# A nanobody at the helical face of a CRAL/TRIO N-terminal domain protein

The target, a CRAL/TRIO N-terminal domain-containing protein from Rhizoclosmatium globosum: MTPDQQKRIDDLRAEVPSLISSLRNVTPEESQWLHQWASEERLTEFLEISEWDSWAASFKLKQTLQWRKEFGLQTKMTPAVRGLDYAC

The starting nanobody (VHH): QVQLVESGGGVVQAGGSLRLSCAASGSTFRIITMAWYRQAPGNVRRLVAAIFVSDGSANYEDSVRGRFTISRDNAENTVSLQMNSLKPEDTAIYYCNVFYYDDDRGEPAESWGQGTQVTVSS

Predicted starting complex, target first:
């Protein structure tokens, strides 16, 4: 992990609260679940898939958060049953 | 299944304008984003602009901000890209993209248009 790559991860992590709050009608419980889902390992995966383009990674992350919020990926559908659908 | 039809590409001189249009049709689906990507020769396909259906918010690549405007028709599943102040570096194949939830498959999916060539001459 280079210092530049770590900075991009840190910057994306800092965006997560605003990305989640930009989703309409997010309940406190959904917000907590989405924050937990958006781990540093996940953020790194979005950056890697986006060839470390921070803007593209942020966009793909928001698409995924929107999908997970809208279509019922709740706590009982745990992180252990997770996949990055854009990668499926 | 979502099918996409792009139109509006062509050849234009630097400083000119073009408007791309993309219509989505097909089976029942719930669209999350509509977007335009472009691919210049020898490069990967990169996101140019996108619009989120949920709140209408738009996102732009820095190199096109202020020159390009993405818009979605309120009554139709049509997305447009107004491209002003075109530069030779905007020359690329432009692809329409829809990211959606496929009700029949119970999972997200993407659909891509065939691409439309935009050539900006100096």
């Amino acid at each position: 992990m280079t210092p530049d790559q770590q900075k991009r991860i840190d910057d994306l992590r800092a965006e997560v609260p605003s990305l989640i709050s930009s989703l309409r009608n997010v309940t406190p419980e959904e917000s907590q679940w989405l924050h937990q889902w958006a781990s540093e390992e996940r953020l790194t995966e979005f950056l890697e898939i986006s060839e470390w383009d921070s803007w593209a990674a942020s966009f793909k992350l928001k698409q995924t958060l929107q999908w997970r919020k809208e279509f019922g990926l709740q706590t009982k559908m745990t992180p252990a049953v997770r996949g990055l659908d854009y990668a499926c | 299944q979502v099918q996409l039809v792009e139109s509006g590409g062509g050849v234009v001189q630097a400083g000119g304008s073009l408007r791309l249009s993309c219509a989505a049709s097909g089976s029942t689906f719930r669209i999350i984003t509509m977007a335009w990507y472009r691919q210049a020769p020898g490069n990967v396909r990169r996101l140019v602009a996108a619009i989120f259906v949920s709140d209408g918010s738009a996102n732009y690549e820095d190199s096109v901000r202020g020159r390009f405007t993405i818009s979605r028709d309120n009554a139709e599943n049509t997305v447009s890209l107004q491209m002003n102040s075109l530069k030779p570096e905007d020359t690329a194949i432009y692809y329409c993209n829809v990211f959606y939830y496929d009700d029949d498959r119970g999972e997200p999916a993407e659909s891509w248009g065939q691409g439309t060539q935009v050539t900006v001459s100096s």

Residues are numbered sequentially along each chain, not by an antibody scheme. The site is mostly helical, with the target's Trp55 and Phe59 at one end, Lys62, Gln63 and Gln66 in the middle, and Trp67, Glu70 and Phe71 at the other end. A target loop carrying Leu23 and Arg24 lies alongside.

The binder's framework residues Leu47 and Glu61 meet target Trp55, and its Arg46 forms a salt bridge with target Asp53. Binder Thr33, Leu47, Ala50 and Phe52 gather around target Phe59, while binder Arg30, Ile32, Tyr101 and Pro108 cover the Trp67 and Phe71 end of the site.

Every structure and outcome here is a computed view of the interface, not a laboratory measurement. Each mutant is compared with the template, the best design up to that point.

## The three binding loops

What happens when the binder takes Ser57Arg in CDR2? The mutant ranks far lower than the template. Ser57 only grazes target Lys62, and with arginine there the binder cannot be placed reliably. A long, positive side chain beside a lysine may bring crowding or repulsion, but there are no dependable new contacts to confirm either.

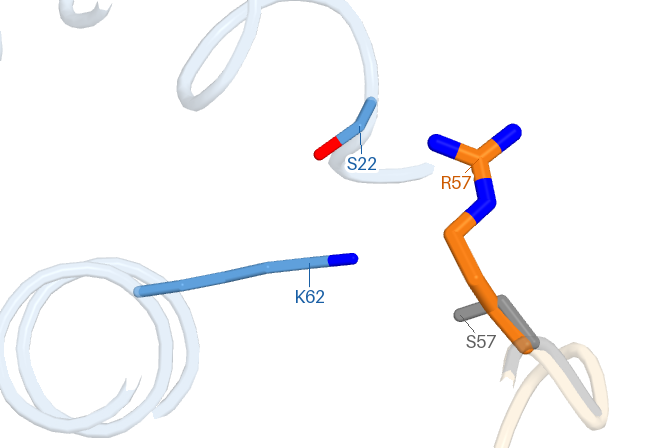
Ser57Arg laid onto the template's pose near target Ser22 and Lys62, with the old side chain gray, the new one orange and target residues blue. The close-ups each come from a single predicted structure, whose polar contacts are dashed; the text counts only contacts that most of the models share.

How does Arg30Asn in CDR1 fare? It is computed to be unfavorable. Arg30 lies against target Phe71, whereas the shorter asparagine just brushes target Trp67. The binder moves, and its Thr33 loses a hydrogen bond to target Gln63, its Arg46 the salt bridge, and its Ile32 a contact with target Gln66. New contacts from binder Phe52 to target Gln66 and binder Glu110 to target Lys60 apparently do not compensate.

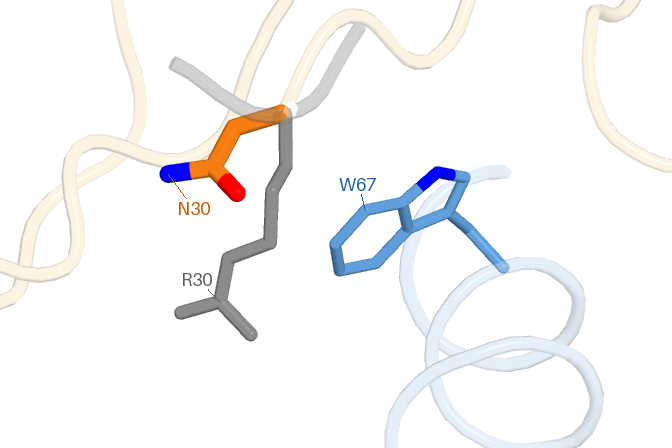
Arg30Asn beside target Trp67, with the old binder laid onto the new pose.

What about Phe52Val and Ser54Ala in CDR2, with Tyr101His in CDR3? The set is predicted to be severely damaging, and no trustworthy complex emerges. In the template, Phe52 rests against target Phe59, Lys62 and Gln63, Ser54 hydrogen-bonds to target Gln66, and Tyr101 meets target Trp67 and Phe71. Two large side chains shrink and the serine hydroxyl goes at once, so the blame cannot be divided.

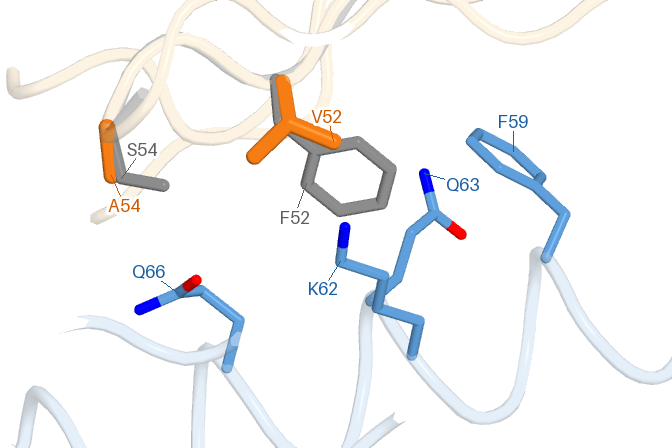
Phe52Val and Ser54Ala laid onto the template's pose, with target Phe59, Lys62, Gln63 and Gln66.

Where does Asp103Tyr in CDR3 rank? It ranks higher and becomes the template. The aspartate has no lasting contact, but the tyrosine settles against target Phe71, and binder Arg30 gains a salt bridge to target Glu70. This substitution stands alone, so the credit belongs to it. An aromatic ring plausibly suits the neighborhood of a phenylalanine better than a carboxylate, which prefers water.

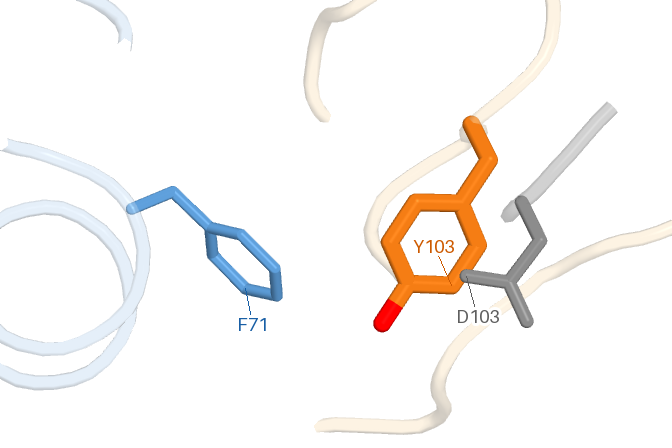
Asp103Tyr beside target Phe71.

What follows from Thr33Val in CDR1, together with Phe52Gly and Tyr101Lys? This mutant scores far below the template, and its placement is uncertain. Thr33 touches target Phe59 and hydrogen-bonds to target Gln63, a bond that valine's side chain cannot make. Glycine removes the ring beside target Phe59, and lysine puts a charge where a ring meets target Trp67 and Phe71. Any of these could contribute.

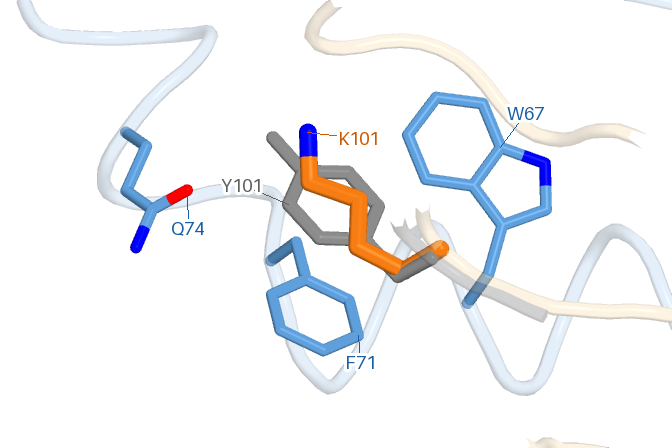
Tyr101Lys laid onto the template's pose, with target Trp67, Phe71 and Gln74.

And if the substitutions are Ile32Arg, Ser57Asn and Tyr101Trp, one in each loop? They are computed to be strongly unfavorable, with no credible arrangement on the target. Ile32 offers a compact nonpolar surface to target Gln66 and Trp67, whereas arginine is long and charged. Tryptophan keeps binder position 101 aromatic but changes its outline. All three side chains grow, so crowding is a possible cause.

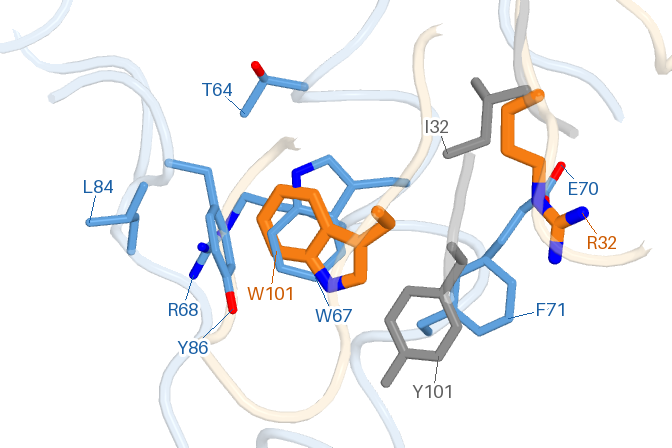
Tyr101Trp and Ile32Arg laid onto the template's pose, among target residues including Trp67, Arg68, Glu70 and Phe71.

## Around the target's Glu70 and Phe71

How do Thr28Ile, Ser54Arg and Tyr103Glu fare together? They rank far lower. Binder position 28, in CDR1, has no regular partner with either residue. Ser54 hydrogen-bonds to target Gln66 and, through backbone, to target Arg24, while Arg54 pairs with target Glu70 instead. The binder moves, its Arg30 loses its own bridge to that glutamate, and Glu103 gives up the contact with target Phe71. The new salt bridge thus only replaces an old one, while other contacts disappear.

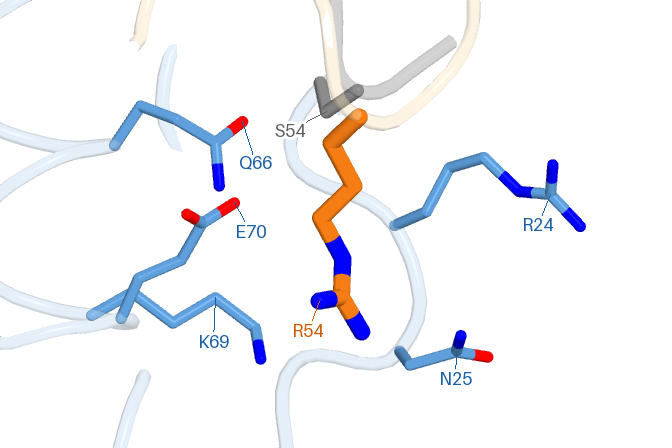
Ser54Arg with target Arg24, Asn25, Gln66, Lys69 and Glu70.

What does Arg30Met do on its own? It is predicted to be very damaging. Methionine lies against target Glu70 and Phe71, so packing survives, but it cannot form arginine's salt bridge to the glutamate. In this template, nonpolar contact seems a poor exchange for that charge pair.

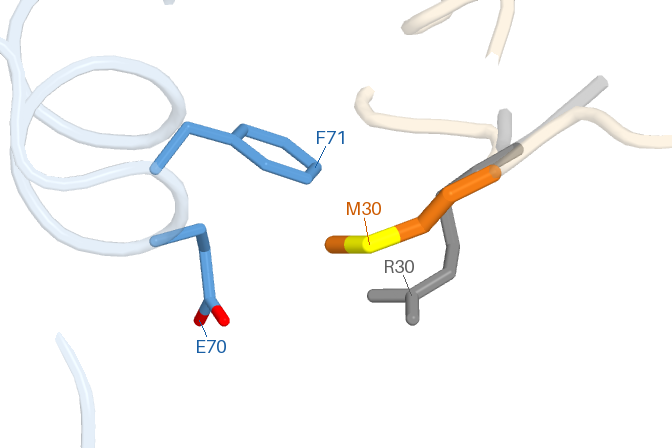
Arg30Met with target Glu70 and Phe71.

What comes of pairing Ser54Thr with Glu107Phe in CDR3? The pair is predicted to be tolerated, ranking about level with the template, which stays. The binder, however, docks differently. Thr54 hydrogen-bonds to target Glu70 instead of Arg24 and Gln66, and Phe107, replacing an unengaged glutamate, meets target Trp37, Arg42, Glu45 and Phe46. The new ring may draw the binder toward this other patch. Similar ranks can hide different interfaces.

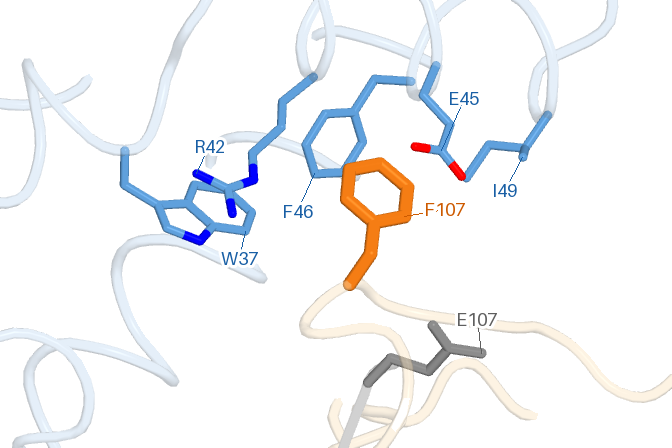
Glu107Phe with target Trp37, Arg42, Glu45, Phe46 and Ile49, the old binder laid onto the new pose.

What if Ser54Thr comes with Tyr101Lys and Pro108Arg in CDR3? The mutant scores far below the template. Thr54 keeps serine's hydrogen bonds, which turns suspicion toward CDR3. Lys101 still reaches target Phe71 but leaves Trp67, and binder Arg30 loses target Phe71. Arg108 stays against target Trp67 and adds a hydrogen bond to target Thr64. Flexible, charged chains may be poor stand-ins for rings here, though neither substitution is isolated.

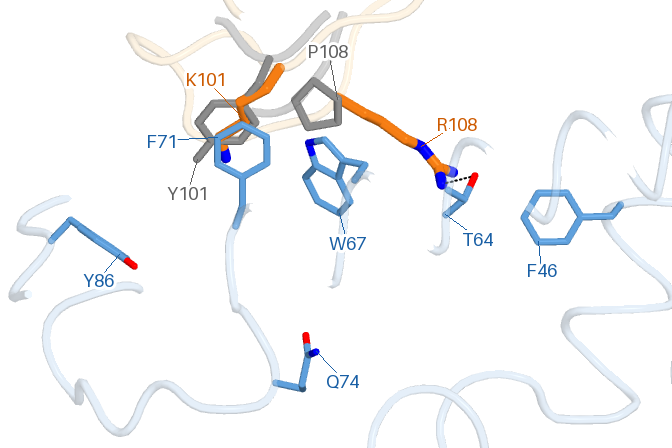
Pro108Arg and Tyr101Lys among target residues including Thr64, Trp67 and Phe71.

## CDR2 and the middle of the site

How does the binder respond to Asp55Gln in CDR2 with Arg105Glu in CDR3? The pair is computed to be favorable, and both enter the template. Asp55 merely brushes target Ser22, whereas the longer, neutral glutamine hydrogen-bonds to target Gln66, and binder Ser54 gives up its bond to that residue. Position 105 has no persistent contact before or after. The contacts point to Gln55, but the charge reversal could matter at a distance.

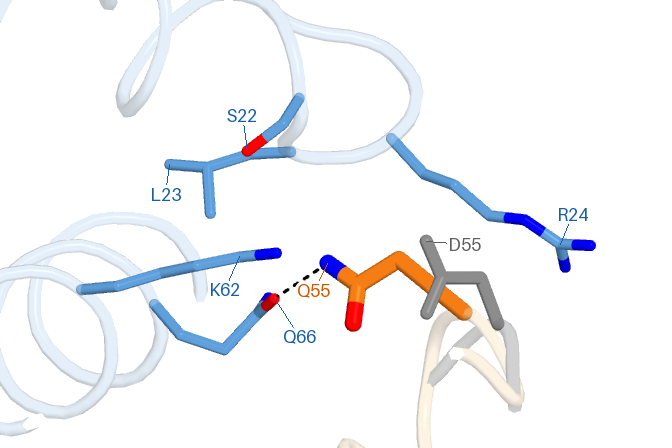
Asp55Gln with target Ser22, Leu23, Arg24, Lys62 and Gln66.

Where do Arg30Ile and Gln55Leu leave the design? It ranks far lower. Ile30 keeps the contact with target Phe71 but loses the bridge to target Glu70. Leu55 turns from target Gln66 to lean on the loop at Leu23 and Arg24, and binder Ser54 recovers its bond to target Gln66. Trading these polar interactions for nonpolar contact appears costly, though each one's share is unknown.

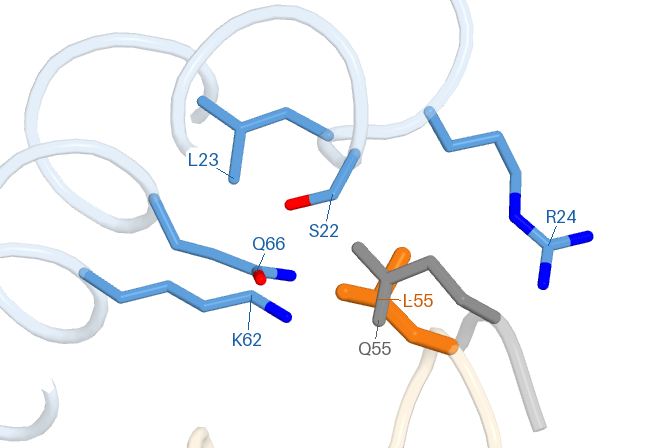
Gln55Leu with target Ser22, Leu23, Arg24, Lys62 and Gln66.

What about Gln55Ser with Tyr101Ile? They are predicted to be highly damaging. Serine, probably too short, drops the hydrogen bond to target Gln66. Ile101 touches target Trp67 and Glu70 but no longer Phe71, and binder Arg30 and Tyr103 come off that ring too. A salt bridge from binder Glu110 to target Lys60 appears without rescuing the mutant.

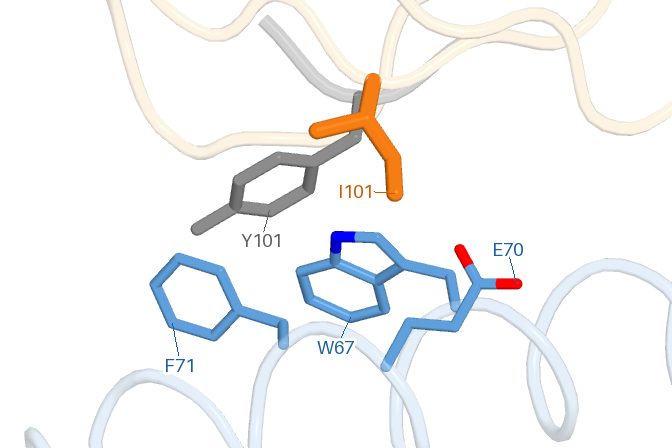
Tyr101Ile with target Trp67, Glu70 and Phe71.

How do Arg30Ser, Phe52His and Gln55Asp compare with the template? They score far below it, and the binder finds no well-defined position. Serine cannot reproduce Arg30's bridge to target Glu70, histidine offers a smaller, more polar ring to target Phe59, and aspartate replaces the amide bonded to target Gln66. Which loss matters most remains open.

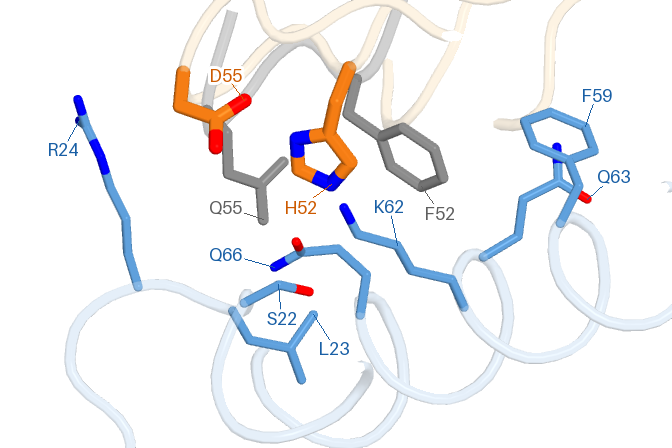
Phe52His and Gln55Asp laid onto the template's pose, near target residues including Arg24, Phe59, Lys62 and Gln66.

What is the effect of Phe52Ile with Phe99Tyr in CDR3? It is computed to be strongly unfavorable, again without a reliable complex. Isoleucine is hydrophobic but lacks the flat face that Phe52 presents to target Phe59, Lys62 and Gln63. Tyrosine adds a hydroxyl where Phe99 meets target Gln63 and Trp67. Each mutant lacking Phe52 has defied placement, which suggests that its ring matters, although other substitutions always come with it.

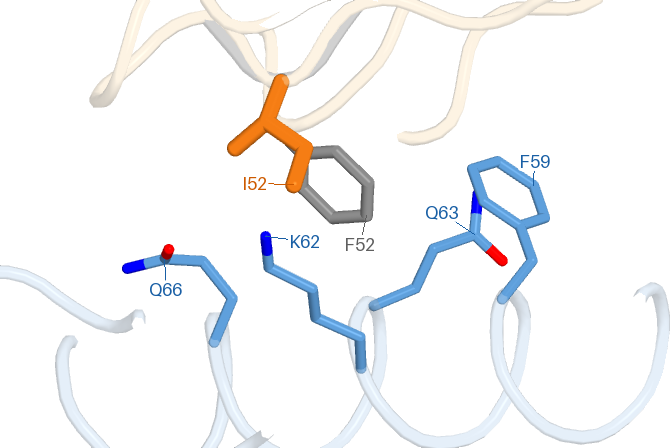
Phe52Ile laid onto the template's pose, with target Phe59, Lys62, Gln63 and Gln66.

## The target's Arg24 loop and Trp67

What happens with Arg30Thr, Ser54Asp and Gly106Ser, spread over the three loops? The combination is predicted to be advantageous and becomes the template. Thr30 only grazes target Glu70, giving up the salt bridge and the packing against target Phe71, while binder Tyr101 now touches and hydrogen-bonds to that glutamate. Asp54 keeps the backbone hydrogen bond to target Arg24 and also lies against it, despite the nearby like charge of target Glu70. Ser106 lightly meets target Trp67 and Phe71, where glycine has no regular contact.

Arg30 is therefore replaceable in this setting, perhaps because target Glu70 finds a new partner and an acidic side chain suits target Arg24. No one substitution can take the credit.

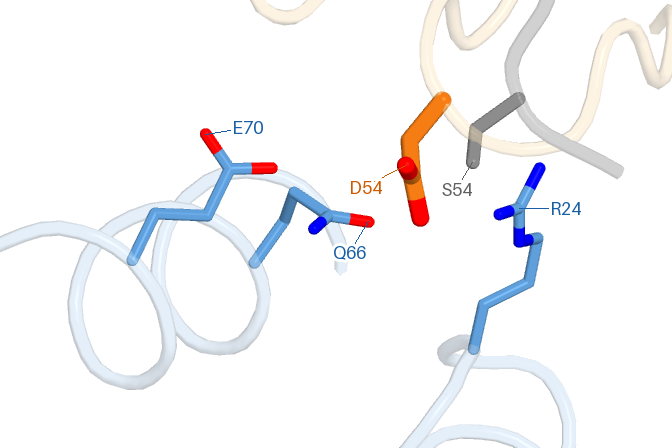
Ser54Asp with target Arg24, Gln66 and Glu70.

How does Pro108Ile fare alone? It ranks far lower. Isoleucine touches target Trp67 as proline does, but the binder slides. Its Tyr101 loses target Trp67 and Glu70, hydrogen bond included, while its Thr30 picks up target Phe71. Proline restricts the backbone, so it may hold CDR3 in a shape that positions Tyr101, which would also fit the mutant carrying Pro108Arg.

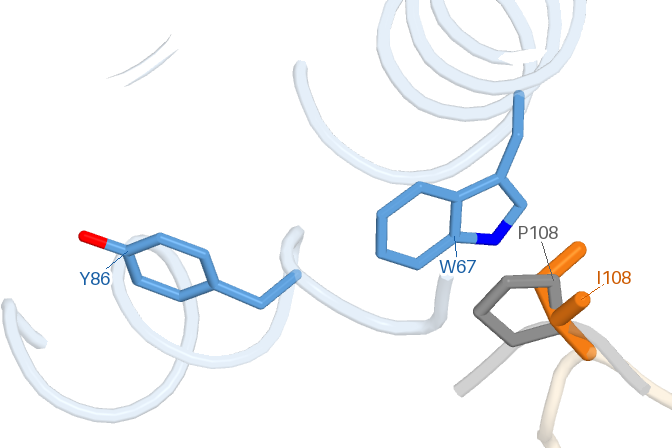
Pro108Ile with target Trp67 and Tyr86.

What do Ile32Ser, Asp54Asn and Tyr103Gln bring? They are predicted to be severely damaging. Ser32 hydrogen-bonds to target Gln66 but loses isoleucine's packing against that residue and target Trp67. Asn54 retains only the backbone bond to target Arg24, and Gln103 loses tyrosine's faint touch on target Gln74. Binder Tyr101 also leaves target Glu70. The lost contacts seem to outweigh both the new hydrogen bond and a bridge from binder Glu110 to target Lys60.

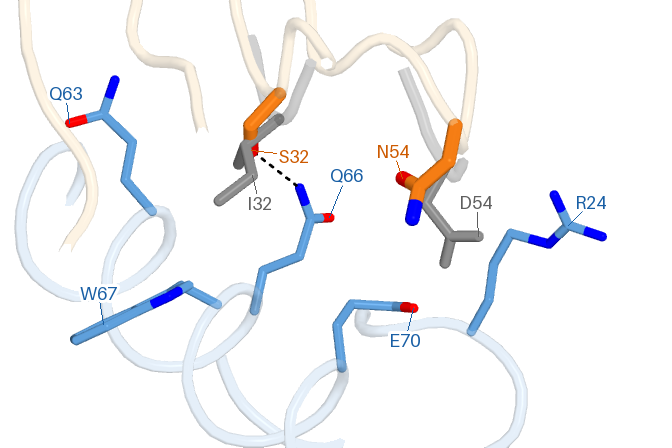
Asp54Asn and Ile32Ser with target Arg24, Gln63, Gln66, Trp67 and Glu70.

And Gln55Asp with Tyr103Leu? This mutant scores far below the template. Asp55 rests against target Arg24 instead of bonding to target Gln66, and binder Asp54 loses its packing against that arginine, so the adjacent carboxylates may compete. Leu103 finds no lasting partner, but Tyr103 only skims target Gln74, so the contacts say little about that substitution's part.

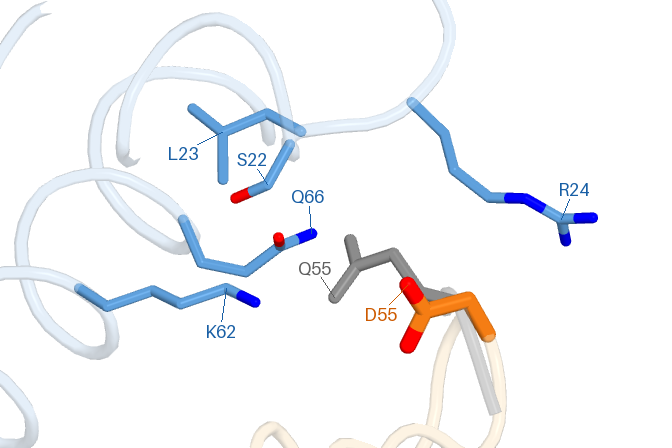
Gln55Asp with target Ser22, Leu23, Arg24, Lys62 and Gln66.

## The interface as a whole

The best design carries Arg30Thr, Ser54Asp, Asp55Gln, Asp103Tyr, Arg105Glu and Gly106Ser. It ranks far higher than the start, and its interface is predicted with confidence.

Its sequence: QVQLVESGGGVVQAGGSLRLSCAASGSTFTIITMAWYRQAPGNVRRLVAAIFVDQGSANYEDSVRGRFTISRDNAENTVSLQMNSLKPEDTAIYYCNVFYYDYDESEPAESWGQGTQVTVSS

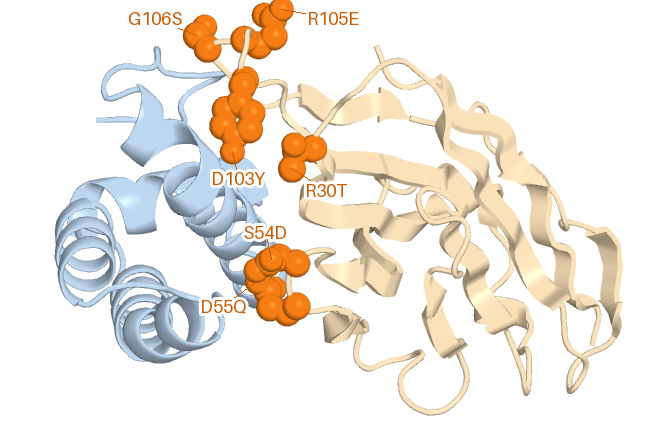
The whole final complex, with the target pale blue, the binder pale orange and the side chains that differ from the start as orange spheres.

What does this target want from a binder? The predictions favor a close fit over its aromatic helical face. The binder's Leu47 and Glu61 cover target Trp55, and its Thr33, Leu47, Ala50 and Phe52 surround target Phe59. Binder Thr33, Phe52 and Phe99 meet target Gln63, while binder Ile32, Tyr101 and Pro108 engage target Trp67. The case for proline at 108 rests on a single substitution, as does that for keeping a small serine at 57. The case for a nonpolar branch at 32, phenylalanine at 52 and tyrosine at 101 comes only from combinations.

Around that core, the predictions favor glutamine at binder position 55 to reach target Gln66, and a polar partner for target Glu70, whether binder Arg30 or Tyr101. Aspartate at 54, beside target Arg24, is favored in company with binder Thr30 and Ser106. Tyrosine is preferred at 103, although its contact in the final design is slight.

They disfavor arginine at binder position 57, smaller or charged replacements for the core rings, and replacing the CDR3 proline. An added salt bridge or hydrogen bond is not in itself a predicted gain, so each should be weighed against the packing and polar contacts lost elsewhere.